# Nanobody design against a RelE toxin

The target is the addiction module toxin RelE from an unclassified member of the Planctomycetota, and the sequence used may be just one domain of it. The binder is a nanobody (VHH).

Target sequence: MRVIGRPLLESFWKKHPQARNPLVRWVDIVEGAAWGSFADIRRTFRSADLYPVGGMRYVVFNIGGSKFRLTATIQYARRDIQGTVVISQIETHPEYDKH

Starting nanobody: QVQLVESGGGLVQAGGSLRLSCAASGSTSTAFVMGWYRQAPGKQREVVATSDLANNSYYADSVKGRFTISRDNDKNTVDLQMNNLKPEDTADYYCRADYFGRSGKLYGYWGQGTQVTVSS

Co-folded model of the target and the binder:
């Protein structure tokens, strides 16, 4: 999968240094993956959840156990097309910070 | 409590333009998704356009190329620029904001709506 929105992650871990290693690992796994469906995402990340909102379908990833939440949209991989992950948000989980 | 205040509706002739504005207040967090929905008499409410925190946008096919959504995350506002208006765009327009709650679930809030009427 191609990852779009990497600057959001870099800005986030400057403020939250504990997020850097988990996010770098998340990017490495995603770039090595070829997800054809949400089921493939759940095979890679068992805690991933799907949120349809406002005409878009967001996938939420738990990063560093339950400490951080990454929200993205997915263009699934097909036979001739590499998939794309577009990052919309990275944040501290609500139980550790205020929203 | 989250409150949404819409403005900018009114009567306009076909081919004209309007700009809708919406401001969210009453939360310390920024809304994850903000957008505009519309409901014509006797029809179901439909999504018109939405924008997330990274400015990824969705548009209904019926408005694509004519409407532009824009968002200010610092002010927690969302605007809809509506150009080349058609009589079919006549509806009540509602602002909506979706927030992530403490459980990690999304919670949505509606504005009261603003009427847009496009005369032929």
């Amino acid at each position: 999968m191609r990852v779009i929105g990497r600057p959001l992650l870099e800005s986030f871990w400057k403020k939250h240094p504990q997020a850097r290693n988990p996010l770098v690992r998340w990017v490495d796994i995603v770039e090595g993956a070829a997800w054809g469906s949400f089921a493939d995402i759940r095979r890679t990340f068992r805690s991933a959840d799907l949120y349809p909102v406002g005409g878009m379908r967001y996938v939420v990833f738990n990063i560093g156990g339950s400490k951080f939440r990454l929200t993205a949209t997915i263009q699934y991989a097909r036979r001739d097309i590499q998939g794309t992950v577009v990052i919309s948000q990275i944040e501290t989980h609500p139980e550790y910070d205020k929203h | 409590q989250v409150q949404l205040v819409e403005s900018g509706g009114g009567l306009v002739q076909a081919g004209g333009s309007l700009r809708l504005s919406c401001a969210a207040s009453g939360s310390t967090s920024t809304a994850f998704v903000m957008g505009w929905y519309r409901q014509a008499p006797g029809k179901q409410r439909e999504v018109v356009a939405t924008s997330d925190l990274a400015n990824n946008s969705y548009y209904a096919d019926s408005v694509k190329g004519r409407f532009t959504i824009s968002r200010d995350n610092d002010k927690n506002t969302v605007d809809l620029q509506m150009n080349n208006l058609k009589p079919e765009d006549t509806a009540d327009y509602y602002c909506r904001a979706d927030y992530f709650g403490r459980s990690g679930k999304l919670y949505g809030y509606w504005g009261q709506g603003t009427q847009v009427t496009v005369s032929s």

The site is a face of target strands carrying Y51, V53, Y58, V60, R69, T71, T73, S88, Q89 and E91, bordered by the G54–M56 turn and the C-terminal residues P94 to H99. Numbering runs sequentially along each chain and follows no antibody scheme. All structures and binding outcomes here are computed rather than measured, so they may be mistaken.

The starting design, the first lead, rests CDR1 residue F32 against target Y58, T71, S88 and Q89. In CDR2, D52 hydrogen-bonds to target Y58 and S88, while F100 in CDR3 lies against target V60 and R69.

## Step 1: S29L/L53I/N56I/S57T

With S29L/L53I/N56I/S57T applied, predicted binding goes down. In CDR2, binder N56 gives up its hydrogen bond to target S88, and the isoleucine meets target V86 instead. I53 adds contact with target S88, while L29 and T57 offer little. The pose shifts, and binder F32 loses target Y58, T71 and S88, which may explain the drop. The starting design remains the lead.

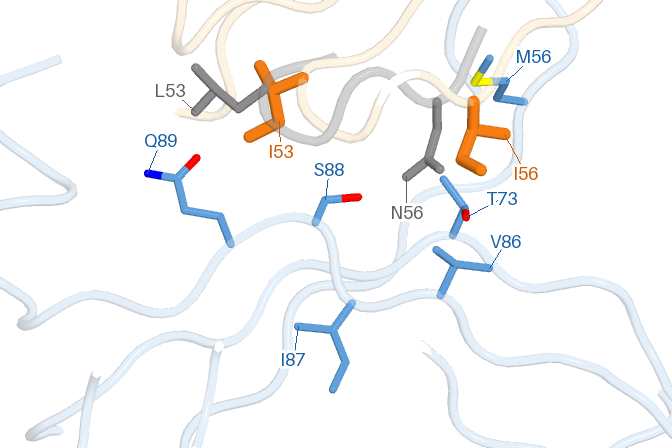
Binder N56I and L53I near target V86, S88 and Q89, with old side chains in gray, new ones in orange and target residues in blue. These views use one predicted model apiece and draw its polar contacts as dashes; the text follows the consensus of the predictions, so the two can differ.

## Step 2: A31P/L53I/N56L/Y58K

A31P/L53I/N56L/Y58K leaves the modelled hold on the target tighter. Binder position 56 again loses its bond to target S88, but leucine settles against target M56 and T73, a plausible home for a nonpolar side chain. Binder K58 and I53 keep their predecessors' contacts, P31 has no lasting partner, and F100 gains target T71. No change is isolated, and all four carry forward into the current lead.

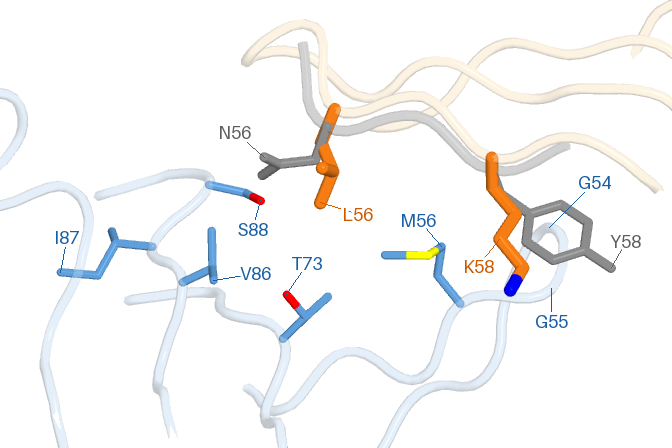
Binder Y58K and N56L beside target G55, M56, T73 and S88.

## Step 3: F32H/D52L/S103Q/G104D

F32H/D52L/S103Q/G104D is predicted to give a much poorer binder than the current lead. The variant cannot be placed reliably on the target, so only the old contacts offer clues. It replaces both the F32 ring and the D52 carboxylate, which share target Y58 and S88. In CDR3 it also alters G104, whose backbone bonds to target Y51, and S103, which has no regular partner.

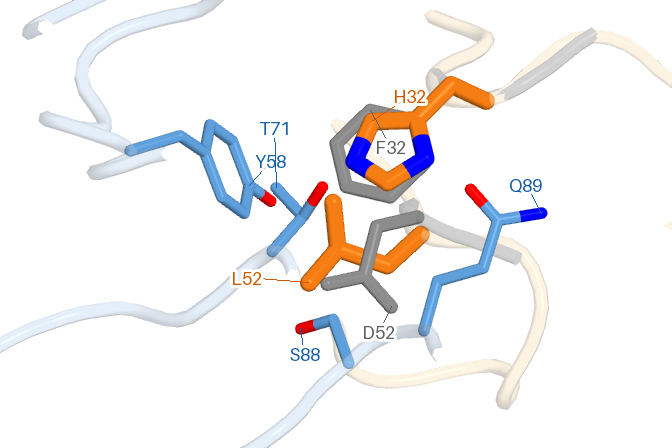
Binder F32H and D52L, laid onto the earlier design's pose, with target Y58, T71, S88 and Q89.

## Step 4: T50I/K58R/R102M/L106D

Computationally, the binder carrying T50I/K58R/R102M/L106D compares very unfavorably with the current lead. Again no trustworthy pose emerges. T50I removes the hydroxyl from a residue that bonds to the backbone of target G54, and L106D puts a charge where leucine lay against target Y51 and V53. Either could be costly. K58R keeps its charge, and binder R102 only grazed the target.

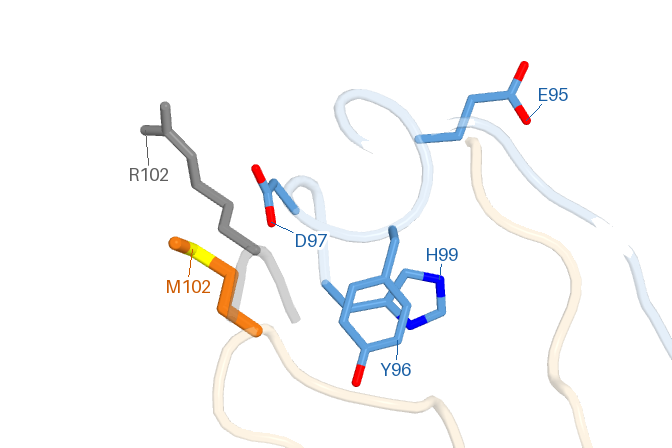
Binder R102M near target E95, Y96, D97 and H99.

## Step 5: A54R/L56F/K58G/G104R

The A54R/L56F/K58G/G104R variant, modelled with the target, appears to be a far weaker binder. Binder R104 gains a salt bridge to target D49 and a hydrogen bond to target N62, and R54 reaches target L8. However, F56 leaves target M56 and T73 for V86, and G58 has no side chain to cover target G55 and M56. The new contacts may not compensate for this loosening of CDR2.

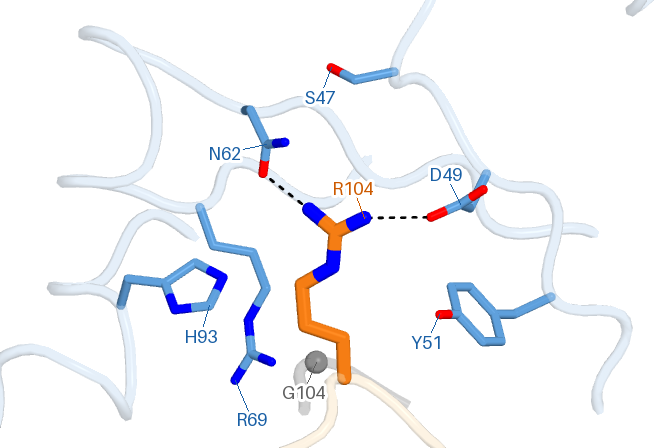
Binder G104R among target D49, Y51, N62, R69 and H93.

## Step 6: D52I/I53V/F100L/G104R

If D52I/I53V/F100L/G104R is applied, computed binding falls sharply. Binder I52 still touches target Y58 but cannot hydrogen-bond to it or to S88. Binder V53 moves from target Q89 to S88, and L100 exchanges target T71 for Y51. R104 again pairs with target D49, now close to the like charge of target R42. The pose shifts and binder F32 loses target S88 and Q89, suggesting a disturbed core.

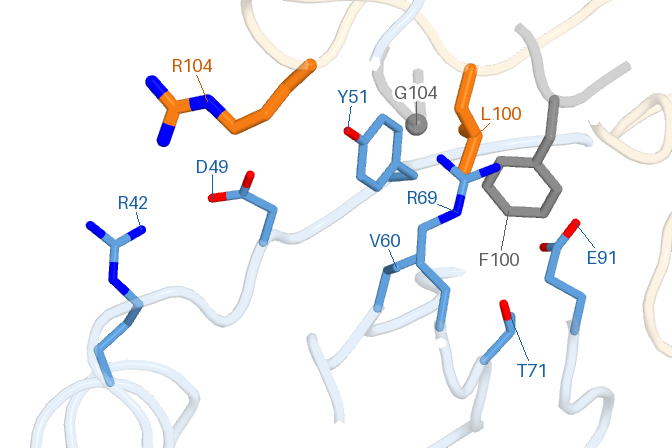
Binder F100L and G104R with target R42, D49, Y51, V60 and R69.

## Step 7: F32P/L56F/D98L/R102L

F32P/L56F/D98L/R102L leaves the predicted hold much looser. The model finds no dependable placement. Proline removes the broad contact of binder F32 and may distort CDR1, making it a reasonable suspect. Binder L56, which lay against target M56 and T73, and D98, against target V53, change too, as does the peripheral R102, so the cause stays open.

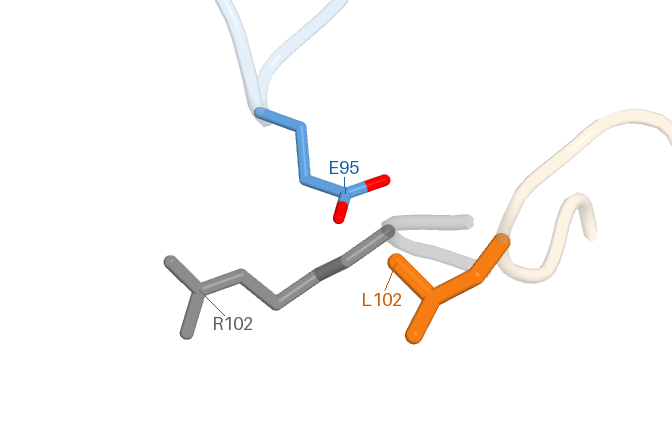
Binder R102L, laid onto the earlier design's pose, near target E95.

## Step 8: S29R/S57T/G101L

S29R/S57T/G101L likely makes a better binder than the current lead, by prediction. In CDR1, S29 had no lasting contact, whereas R29 forms a salt bridge with target E91, bonds to the backbone of E95 and lies along E95 and Y96. A long, positive side chain plausibly suits this acidic edge, though the change is not tested alone. T57 stays clear of the target and L101 only brushes it. All three carry forward, despite the loss of binder G104's bond to target Y51 and T50's close fit against target G54.

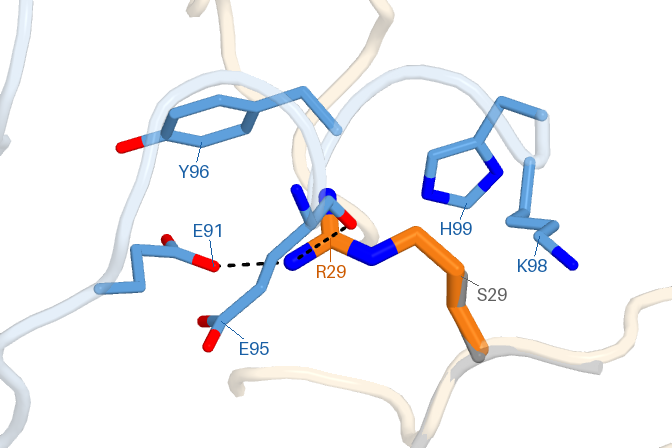
Binder S29R beside target E91, E95 and Y96.

## Step 9: K105I

Computationally, the binder carrying K105I binds comparably to the current lead. In CDR3, K105 lay against target Y51, which isoleucine hardly reaches, and binder R29 lets go of target E95. These contacts seem to matter little. The lead keeps K105.

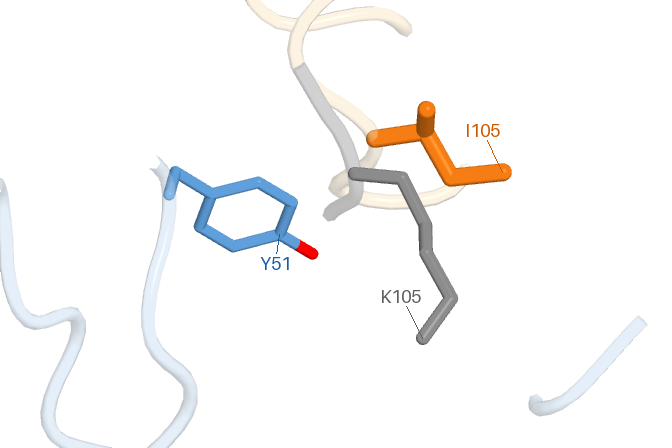
Binder K105I next to target Y51.

## Step 10: T28S/R29S/T30P/P31A

The modelled T28S/R29S/T30P/P31A variant looks like a weaker binder. Serine at binder position 29 gives up the contacts with target E91, E95 and Y96 and only skims H99. Positions 28, 30 and 31 have little or no contact before or after, and binder G104 regains its bond to target Y51. Losing the arginine is the visible cost, but moving the proline could also reshape CDR1.

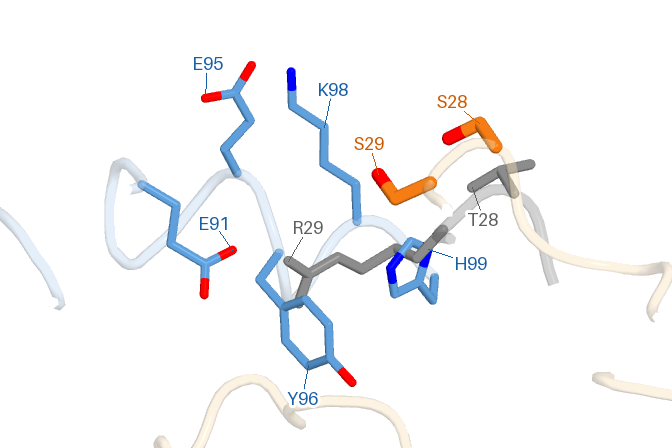
Binder R29S and T28S with target E91, E95, Y96, K98 and H99.

## Step 11: F100Y

With F100Y applied, predicted binding drops steeply. Binder F100 lay against target V60 and T71. Tyrosine hydrogen-bonds to T71 and meets R69 but loses V60, so accommodating the hydroxyl may pull the ring off its nonpolar support. Binder R29 also releases target E95, although that happened in step 9 without evident cost.

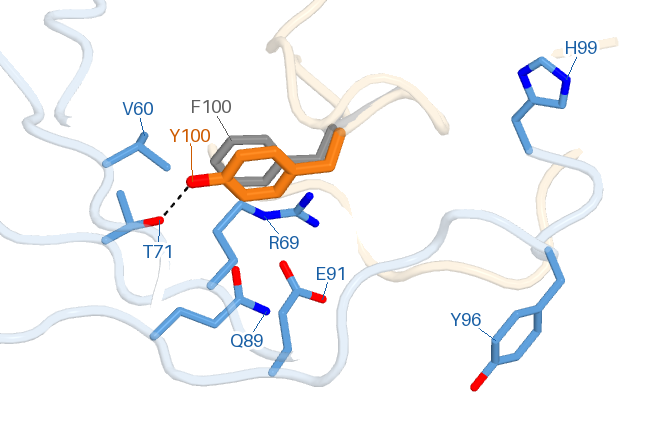
Binder F100Y among target V60, R69, T71 and Q89.

## Step 12: F100W

F100W tightens the computed hold relative to the current lead. Tryptophan gives up target T71 but keeps V60, extends to Y51 and hydrogen-bonds to Q89. Unlike tyrosine, the indole appears to add a polar bond while keeping the nonpolar support. Elsewhere, binder T50 engages target G54 again and G104 regains target Y51, while K105 leaves that tyrosine. The gain belongs to this single change, and W100 joins the lead.

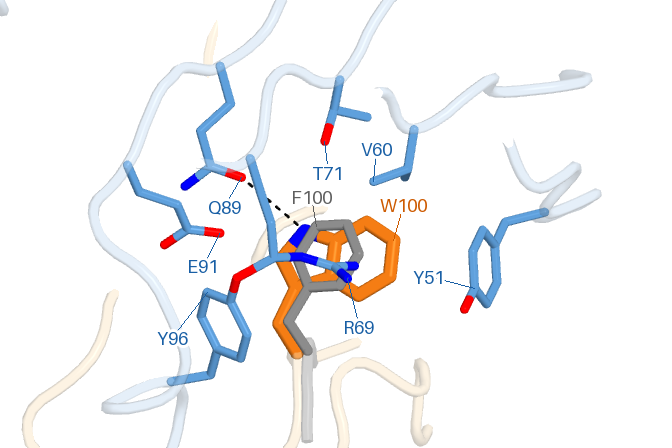
Binder F100W among target Y51, V60, T71 and Q89.

## Step 13: F32Y/I53L/R102S

F32Y/I53L/R102S is expected to make a far poorer binder. Binder Y32 keeps target Y58, T71 and Q89 and now hydrogen-bonds to S88. Yet L53 loses target Q89, W100 loses its bond to the same residue, and T50 loses its bond to target G54. Position 102 stays marginal. The added hydroxyl may crowd a snug fit, though the three changes cannot be separated.

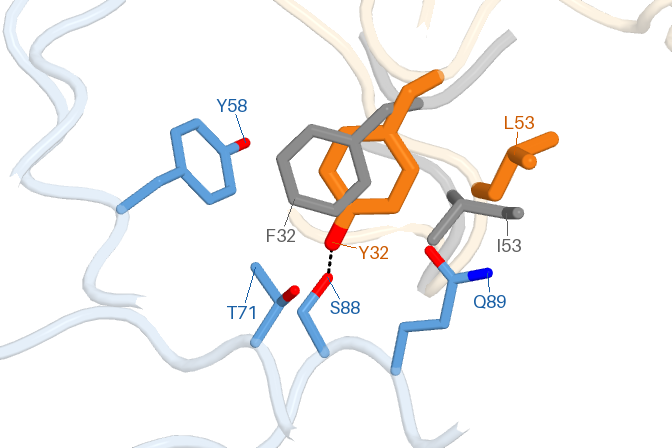
Binder F32Y and I53L with target Y58, T71, S88 and Q89.

## Step 14: D52L

Computationally, the binder carrying D52L fares far worse than the current lead. This change alone leaves no credible pose. Leucine is close to aspartate in size and shape but cannot accept hydrogen bonds from the hydroxyls of target Y58 and S88. Those bonds probably anchor CDR2, which would also fit steps 3 and 6.

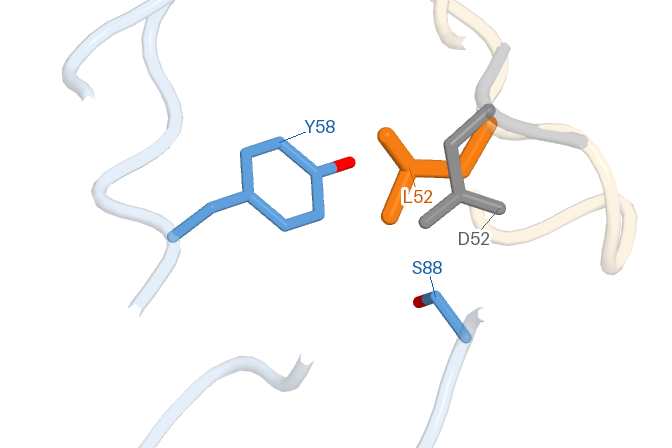
Binder D52L, laid onto the earlier design's pose, with target Y58 and S88.

## Step 15: R29H/L101V/R102D

Modelled with the target, the R29H/L101V/R102D variant seems about as strong a binder as the current lead. Binder H29 loses the arginine's contacts with target E91, E95 and Y96, V101 stays off the target, and D102 only grazes target P94. The contacts do not explain why nothing is lost overall, but the salt bridge appears dispensable in this combination. The lead is unchanged.

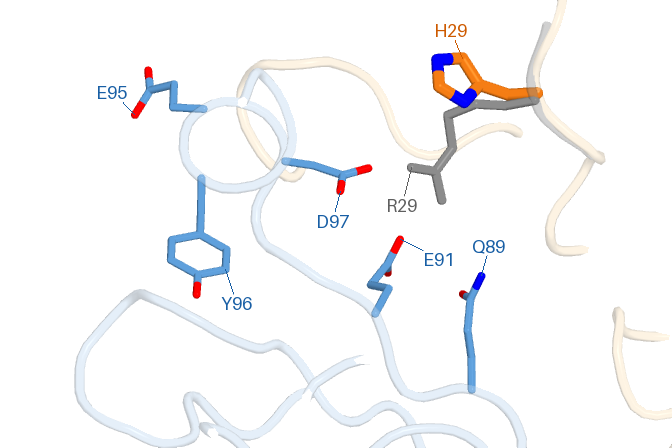
Binder R29H near target E91, E95 and Y96.

## Step 16: F32L/K58H/W100H/G104L

Applying F32L/K58H/W100H/G104L sends predicted binding far down. Binder L32 keeps target Y58 and Q89 but loses T71 and S88. H100 trades the tryptophan's contacts for a hydrogen bond to target E91. L104 meets target V53 but lacks glycine's backbone bonds to target Y51 and R69, while H58 keeps the lysine's contacts. The pose shifts, perhaps because both central aromatic side chains shrink at once.

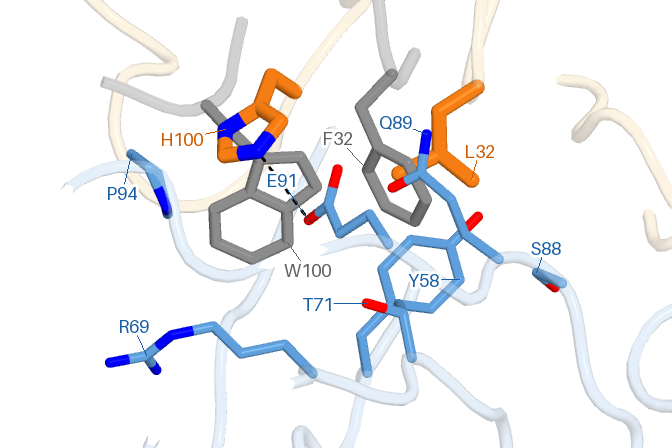
Binder W100H and F32L with target Y58, T71, S88, Q89 and E91.

## Step 17: R29S/K58Y/W100F/L101S

R29S/K58Y/W100F/L101S leaves the modelled hold looser. Binder F100 returns to target V60 and T71, giving up Y51 and the bond to Q89, and S29 loses the acidic edge. Binder Y58 covers target G55 and M56 as lysine did, and S101 is marginal. Step 12 suggests that losing the tryptophan accounts for at least part of the drop.

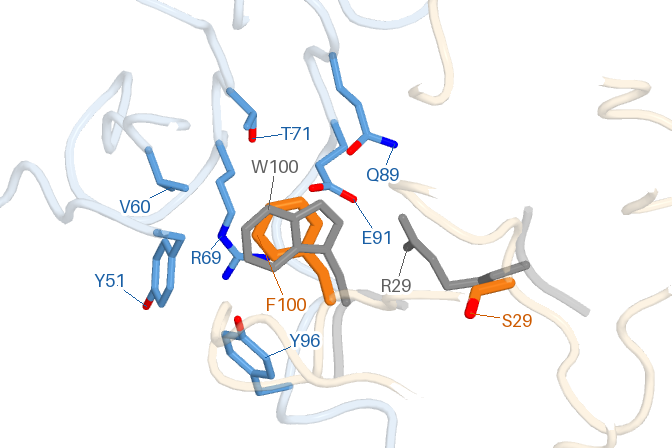
Binder W100F and R29S with target Y51, V60, Q89, E91 and Y96.

## Final design

The best design is the lead from step 12, predicted to bind far better than the start, with a confidently modelled interface. It carries S29R/A31P/L53I/N56L/S57T/Y58K/F100W/G101L.

Final sequence: QVQLVESGGGLVQAGGSLRLSCAASGSTRTPFVMGWYRQAPGKQREVVATSDIANLTKYADSVKGRFTISRDNDKNTVDLQMNNLKPEDTADYYCRADYWLRSGKLYGYWGQGTQVTVSS

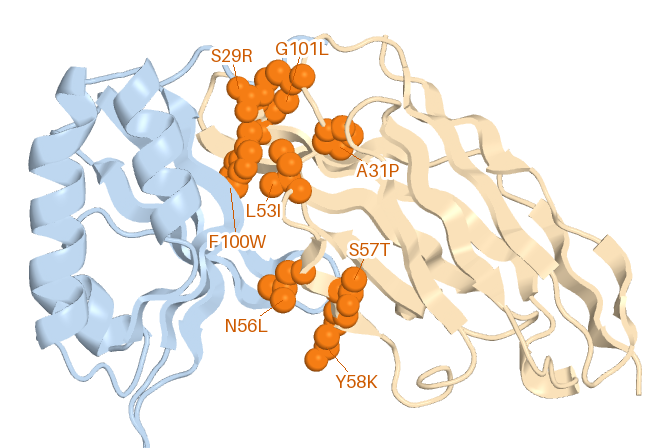
The whole final complex, with the target in pale blue, the binder in pale orange and side chains that differ from the start as orange spheres.

## What this target wants

The predictions most clearly favor two binder residues, each supported by a single change. Aspartate at 52 accepts hydrogen bonds from target Y58 and S88. Tryptophan at 100 covers target Y51 and V60 while bonding to Q89. They also favor phenylalanine at 32, across target Y58, T71, S88 and Q89, and glycine at 104, with its backbone bonded to target Y51 and R69. Every replacement at these last two positions scores much worse in prediction, though always alongside other changes.

With less certainty, the models favor binder T50 at the target's G54 turn, a leucine at 56 against target M56 and T73, and a nonpolar residue at 106 against target V53. Arginine at 29 suits target E91 but is not always needed, and binder positions 101, 102 and 105 tolerate some variation.

The predictions argue against a nonpolar residue at binder position 52, tyrosine at 100, and smaller side chains at 32 or 100. A new hydrogen bond or salt bridge seems to be poor compensation when it comes with the loss of established contacts on the target's strands.